Scientist: The target is an archaeal WYL domain-containing protein: MTFLTVGFKVWTTLNMSEIICKAIREQKVLEFTYDGHHRKVEPYCHGQSKKGKESLRGYQIAGGSNSRRVPFWRLFTVAKMGNLTLTDETFNGNRPHYNPNDKDLSPIHCNI

The starting nanobody is: EVQLVESGGGLVQPGGSLTLSCAASGFTVSDYQNAWYRQAPGKKRELVAGVTSSGLTDYMDSVKGRFTISRDNAKNSVYLQMNSLRAEDTAVYYCAAEDDELQEILYWGQGTLVTVSS

Modelled complex:
């Protein structure tokens, strides 16, 4: 895919959205870098944030974060993910209090 | 201006209960992730409980079943109900508000001391 630098981010985001929805449907753990930290995340709900950014609601099970809030629920901007990897590790998808109609995401593209 | 003010700390016997309150001013708590952290002397500050802007909750393992985080949007406040308190729960408890998209804690309270001692 020889493409203009301007278009690269758009292609990468669409591809990542497909990977994210595959991980959600198959209940597989994602790994990626984000804000300088490795993130190991159970993906639950993918959609657009209130600011119109492609986003993922996930439960971060390992790695780091600037607020040191791990493990915990996180909202990730898809465009900020680096080295997104769909792993073979599965998860149950049954974390308590999860709401598939996340009010911070509209439209929702895919969810558990 | 912008403040988080904790209250409700104190001295309590093991097995007792306390309710911590965190009143926010200058911003709307439900626009943020809200969390309680604690720090015992000589220890690192650790996450105790959190609630996302969308209402998802979680707890550190040692407090699950004993502590409940909640939010009252009408009072612009976050609460931590602490039951079955143990000596190891002794710490200064801090309320925090984190911007979920930036993943940065923007506001900290000054803390309220909880002492669990017979």
């Amino acid at each position: 895919m020889t493409f203009l630098t301007v278009g690269f981010k758009v292609w990468t985001t669409l591809n990542m959205s497909e990977i994210i929805c595959k991980a959600i449907r198959e209940q597989k753990v994602l790994e990626f870098t984000y804000d300088g930290h490795h993130r190991k995340v159970e993906p639950y709900c993918h959609g657009q944030s209130k600011k119109g950014k492609e986003s993922l609601r996930g439960y971060q099970i390992a790695g780091g974060s600037n607020s040191r809030r791990v493990p915990f629920w996180r909202l990730f901007t898809v465009a900020k993910m680096g080295n997104l990897t769909l792993t073979d590790e599965t998860f149950n998808g049954n974390r308590p209090h999860y709401n598939p109609n996340d009010k911070d995401l509209s439209p929702i593209h895919c969810n558990i | 201006e912008v403040q988080l003010v904790e209250s409700g700390g104190g001295l309590v016997q093991p097995g007792g209960s306390l309710t911590l309150s965190c009143a926010a001013s200058g911003f709307t708590v439900s626009d943020y992730q809200n969390a309680w952290y604690r720090q015992a002397p000589g220890k690192k500050r650790e996450l105790v409980a959190g609630v996302t802007s969308s209402g998802l909750t979680d707890y550190m393992d040692s407090v699950k079943g004993r502590f409940t985080i909640s939010r009252d949007n009408a009072k612009n406040s976050v609460y931590l109900q602490m039951n079955s308190l143990r000596a190891e729960d002794t710490a200064v408890y801090y309320c925090a508000a984190e911007d979920d998209e930036l993943q940065e804690i923007l506001y900290w309270g000054q803390g309220t001391l909880v002492t669990v001692s017979s």

Every structure and binding effect here comes from a computational model's assessment of the interface, not from measurement.

Numbering each chain sequentially, what do the binder mutations S54K and D100Y do together?

Colleague: The design underperforms badly in silico. In the parent, Ser54 in CDR2 hydrogen-bonds to target Arg57, and Asp100 in CDR3 forms a salt bridge with it. The variant cannot be placed reliably, so its contacts are unknown. Adding a positive charge and removing a negative one near that arginine could both hurt.

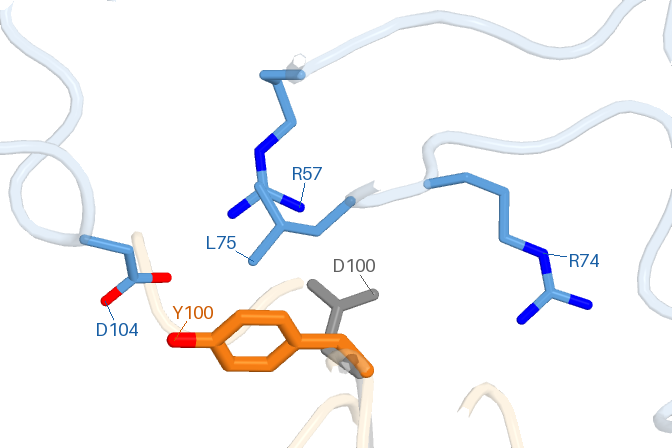
D100Y, overlaid on the parent's pose near target Arg57 and Leu75, with the old side chain gray, the new one orange and target residues blue. The close-ups each come from a single predicted structure, whose polar contacts are dashed; some don't hold up in repeat predictions, and the text doesn't count them.

Scientist: What about Q103H in CDR3?

Colleague: It comes out level in the prediction, so the parent stays. Like glutamine, histidine lies against target Tyr34, Arg74 and Phe76 and hydrogen-bonds to Arg39 and the Leu75 backbone. Either polar side chain seems able to do this job.

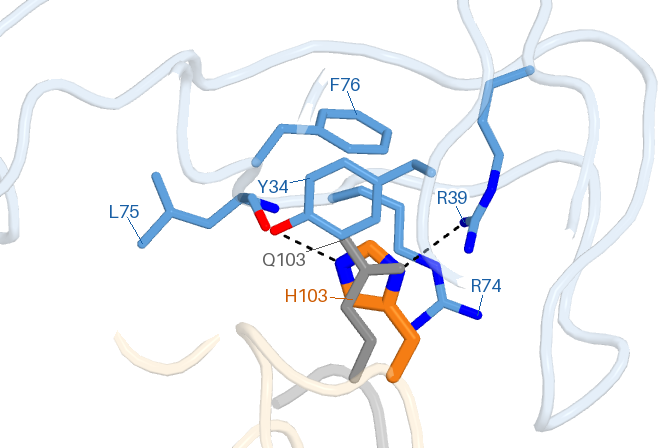
Q103H among target Tyr34, Arg39 and Phe76.

Scientist: And D100E?

Colleague: That is predicted to bind more tightly and becomes the parent. Glutamate keeps the salt bridge to target Arg57 and the contact with Leu75, and still sits near the like-charged Asp104. Next door, binder Glu101 gains a salt bridge to target Lys51, so the longer side chain may let the loop settle differently.

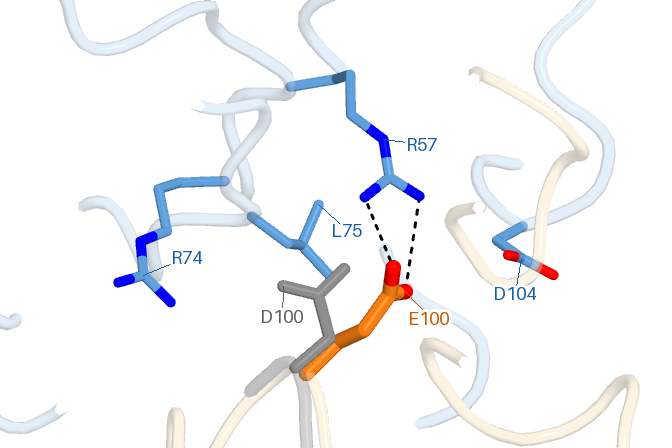
D100E near target Arg57, Leu75 and Asp104.

Scientist: How does Q33L in CDR1 fare?

Colleague: It outperforms the parent in silico and is carried forward. The parent's glutamine rests only against target Phe72, while leucine also reaches Arg69. A nonpolar side chain plausibly suits the aromatic ring and the arginine's hydrocarbon stem, although the new salt bridge to target Lys51 is lost.

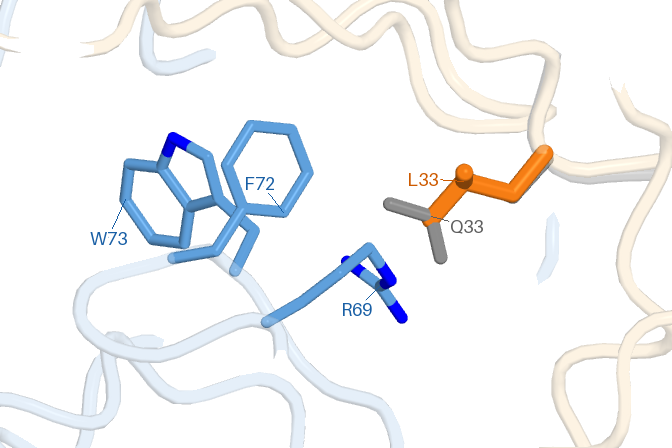
Q33L beside target Arg69 and Phe72.

Scientist: What happens with E98Y in CDR3?

Colleague: It falls far behind in the prediction. Glutamate forms salt bridges with target Arg69 and Arg74. Tyrosine hydrogen-bonds to Arg74 and touches Val70, but a neutral ring probably cannot replace a charge shared by two arginines.

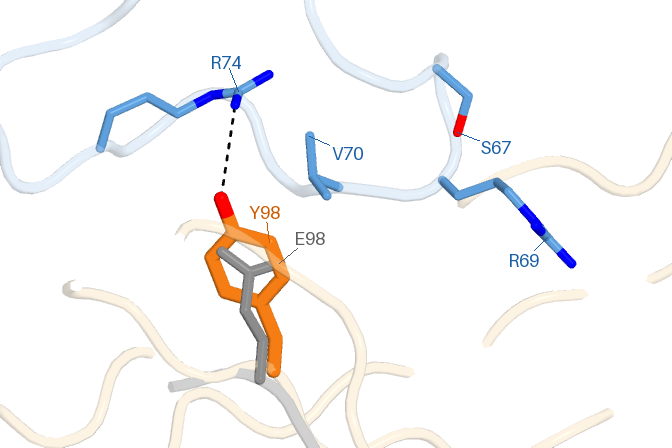
E98Y with target Arg69, Val70 and Arg74.

Scientist: And S54L?

Colleague: The design is predicted to bind much more weakly. Serine hydrogen-bonds to target Arg57 and Asp102, and through its backbone to Asp104. Leucine touches all three but bonds to none, probably leaving charged groups covered without polar partners.

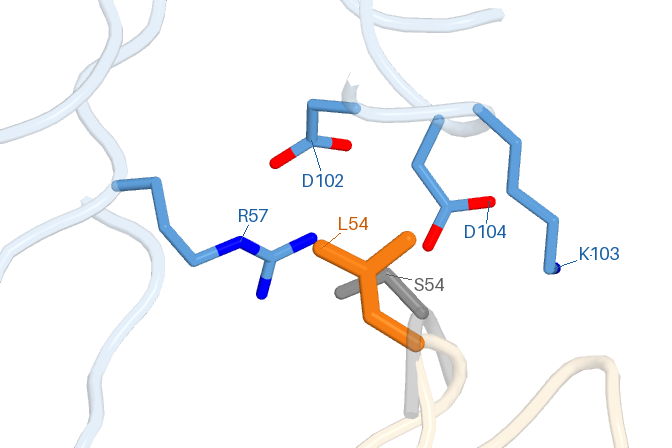
S54L among target Arg57, Asp102 and Asp104.

Scientist: Suppose L33Y is combined with T57R in CDR2?

Colleague: The pair underperforms in silico. Tyrosine loses leucine's hold on target Arg69 and Phe72 and finds no stable replacement, while the new arginine only grazes target Trp73. The lost packing is a likely cause, though this design cannot separate the mutations.

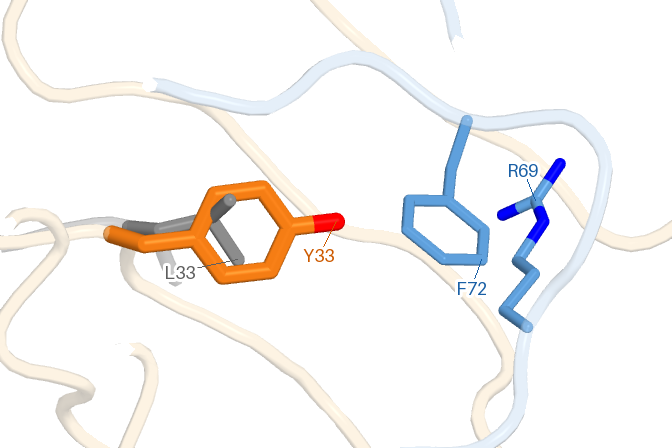
L33Y beside target Arg69 and Phe72.

Scientist: What about D58N in CDR2 with E100M?

Colleague: That comes out far behind in the prediction. Binder Asp58 hydrogen-bonds to target Tyr59 and lies against Phe72, while binder Glu100 pairs with target Arg57. No dependable pose emerges for the variant. Removing two acids from an interface rich in target arginines may be the trouble, but either mutation could dominate.

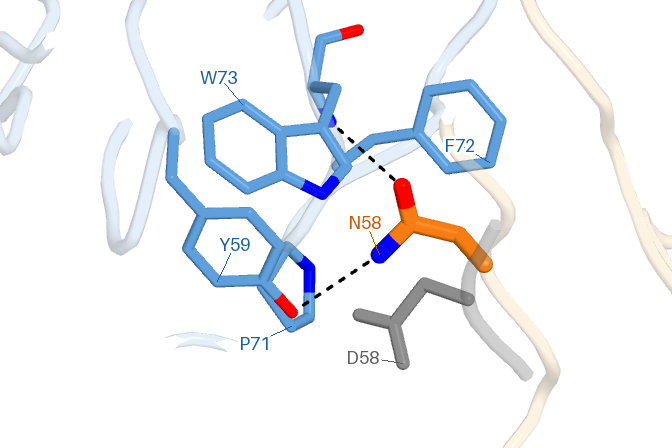
D58N near target Tyr59 and Phe72.

Scientist: How does T52Q in CDR2 compare?

Colleague: It underperforms by a wide margin in silico. Threonine sits against target Trp73; glutamine keeps that contact and adds hydrogen bonds to the Trp73 backbone and Arg57. However, binder Ser54 loses its bonds to target Arg57 and Asp102, and binder Leu33 leaves target Phe72. The longer residue apparently gains contacts at its neighbors' expense.

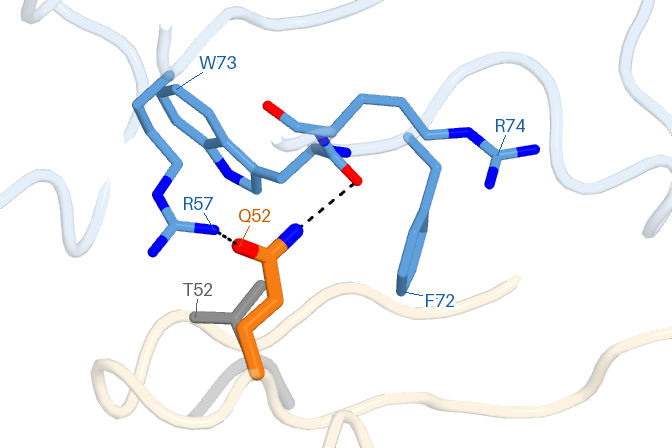
T52Q with target Arg57, Phe72 and Trp73.

Scientist: And L56F with T57I, both in CDR2?

Colleague: Predicted binding is about unchanged, so neither is carried forward here. Phenylalanine retains leucine's contacts with target Arg57, Trp73 and Tyr98 and extends to Asn99 and Asp102. Isoleucine settles against target His97, which threonine only brushes. Covering more surface brings no evident benefit.

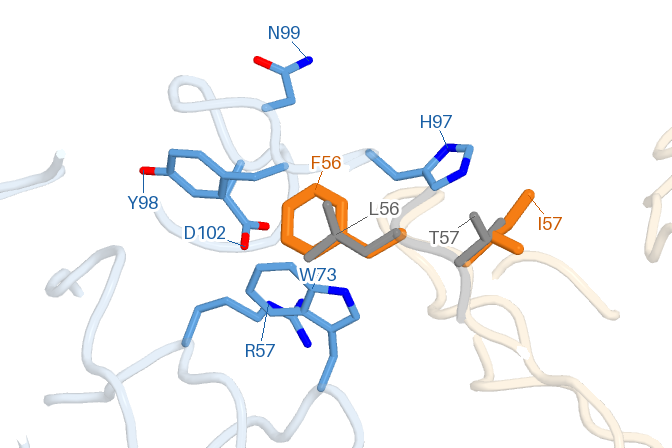
L56F and T57I near target Trp73, His97 and Tyr98.

Scientist: What does L33Y do alone?

Colleague: It is predicted to bind far more weakly. Tyrosine contacts target Arg68 instead of Arg69 and Phe72, and binder Ser53 and Ser54 lose hydrogen bonds. This mutation is thus harmful by itself, perhaps because the ring is too large and shifts the binder.

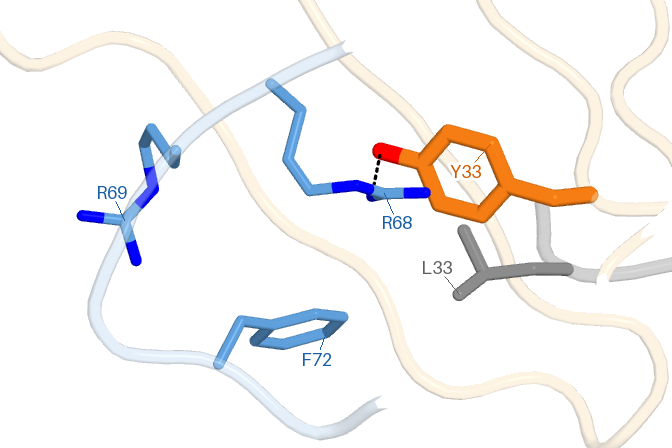
L33Y with target Arg68, Arg69 and Phe72.

Scientist: And T57H?

Colleague: It ties with the parent in silico and is not kept. Histidine turns threonine's glancing contact with target His97 into packing and a hydrogen bond. That bond may merely replace one with water.

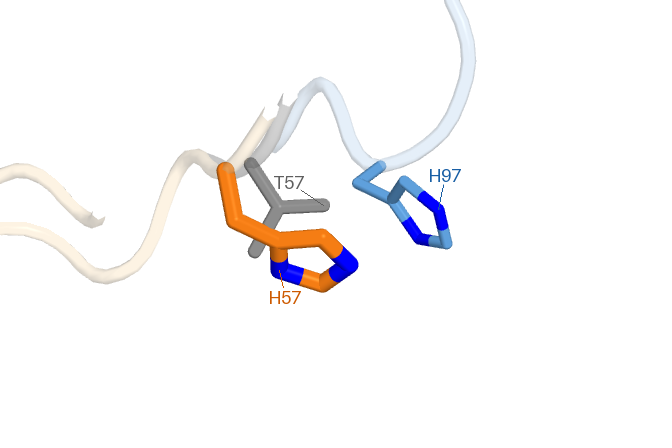
T57H beside target His97.

Scientist: How about L56F by itself?

Colleague: It comes out roughly even in the prediction, and leucine stays. The ring again adds target Asn99 and Asp102 to its contacts, which suggests that leucine already supplies the packing that matters.

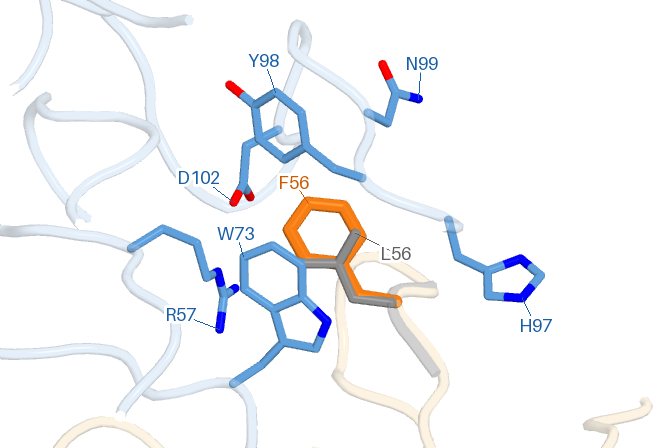
L56F among target Trp73, Tyr98, Asn99 and Asp102.

Scientist: What about T57I with E104R in CDR3?

Colleague: This design comes out ahead in the prediction and becomes the parent. Isoleucine again meets target His97 more fully than threonine, and binder Glu98 gains a hydrogen bond to target Ser67. Neither glutamate nor arginine at binder position 104 makes a lasting target contact. T57I gives no gain alongside L56F, hinting that E104R contributes, but neither is tested alone and the contacts leave the gain unexplained.

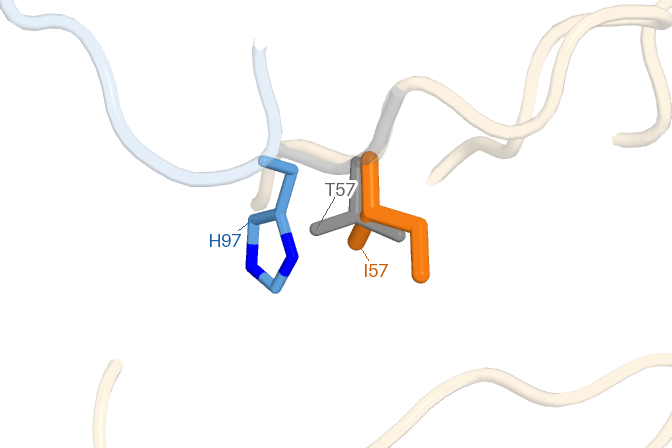
T57I beside target His97.

Scientist: What follows from G50V in CDR2 plus E101Y in CDR3?

Colleague: Much weaker binding is predicted. Valine presses on target Phe72, which glycine scarcely reaches. Tyrosine touches target Lys51 and Leu75 but gives up glutamate's hydrogen bond to Ser49, and binder Asp58 stops packing against target Tyr59. Crowding, the lost polar contact or both could be responsible.

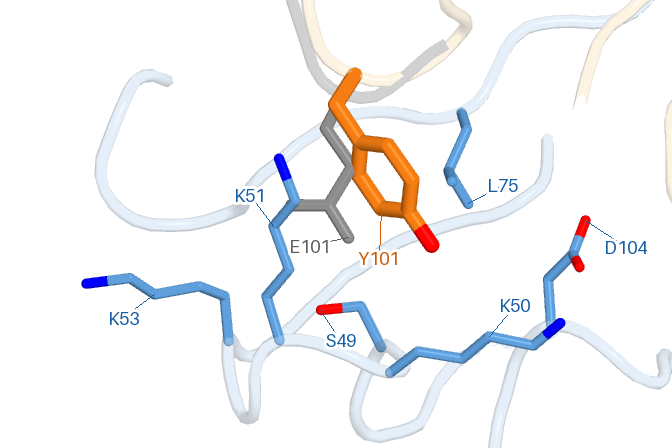
E101Y near target Ser49, Lys51 and Leu75.

Scientist: And S53Q in CDR2?

Colleague: It comes out behind in the prediction. Serine hydrogen-bonds to target Lys103 and Asp104, whereas glutamine merely rests against Asp104. It is probably too long to keep that bonding geometry.

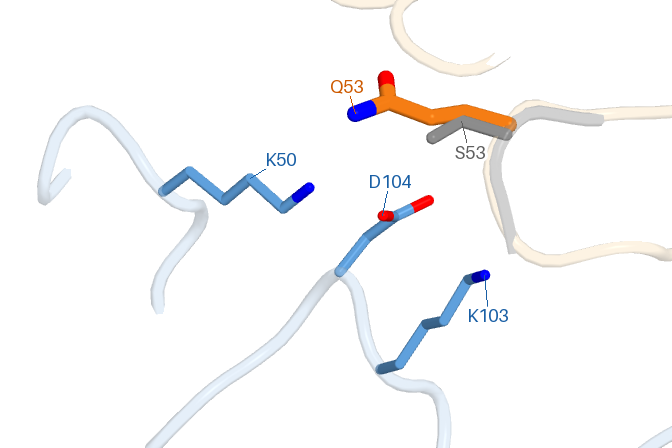
S53Q beside target Lys103 and Asp104.

Scientist: Which design is best overall?

Colleague: The one carrying Q33L, T57I, D100E and E104R, which far outperforms the start in silico and has a confidently modelled interface: EVQLVESGGGLVQPGGSLTLSCAASGFTVSDYLNAWYRQAPGKKRELVAGVTSSGLIDYMDSVKGRFTISRDNAKNSVYLQMNSLRAEDTAVYYCAAEDEELQRILYWGQGTLVTVSS

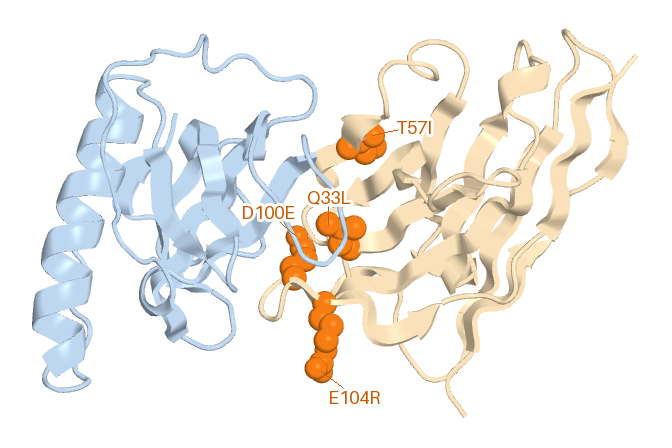
The final complex, with the target pale blue, the binder pale orange and side chains that differ from the start as orange spheres.

Scientist: So what does this target want from a binder?

Colleague: The predictions favor acids facing its arginines: binder Glu98 for target Arg69 and Arg74, and Glu100 in preference to aspartate for target Arg57. They favor small hydrogen-bonding serines at binder positions 53 and 54, against the target loop from Asp102 to Asp104, and a medium-sized hydrophobic residue, binder Leu33, against target Arg69 and Phe72.

There is latitude elsewhere in the binder: position 56 accepts leucine or phenylalanine, 103 accepts glutamine or histidine, and Ile57 with Arg104 helps as a pair. Keeping Gly50, Asp58 and Glu101 looks prudent, though that evidence comes only from double mutations. The predictions argue against removing the salt-bridging acids and against oversized side chains at binder positions 33, 52, 53 and 54, even when they bring new contacts.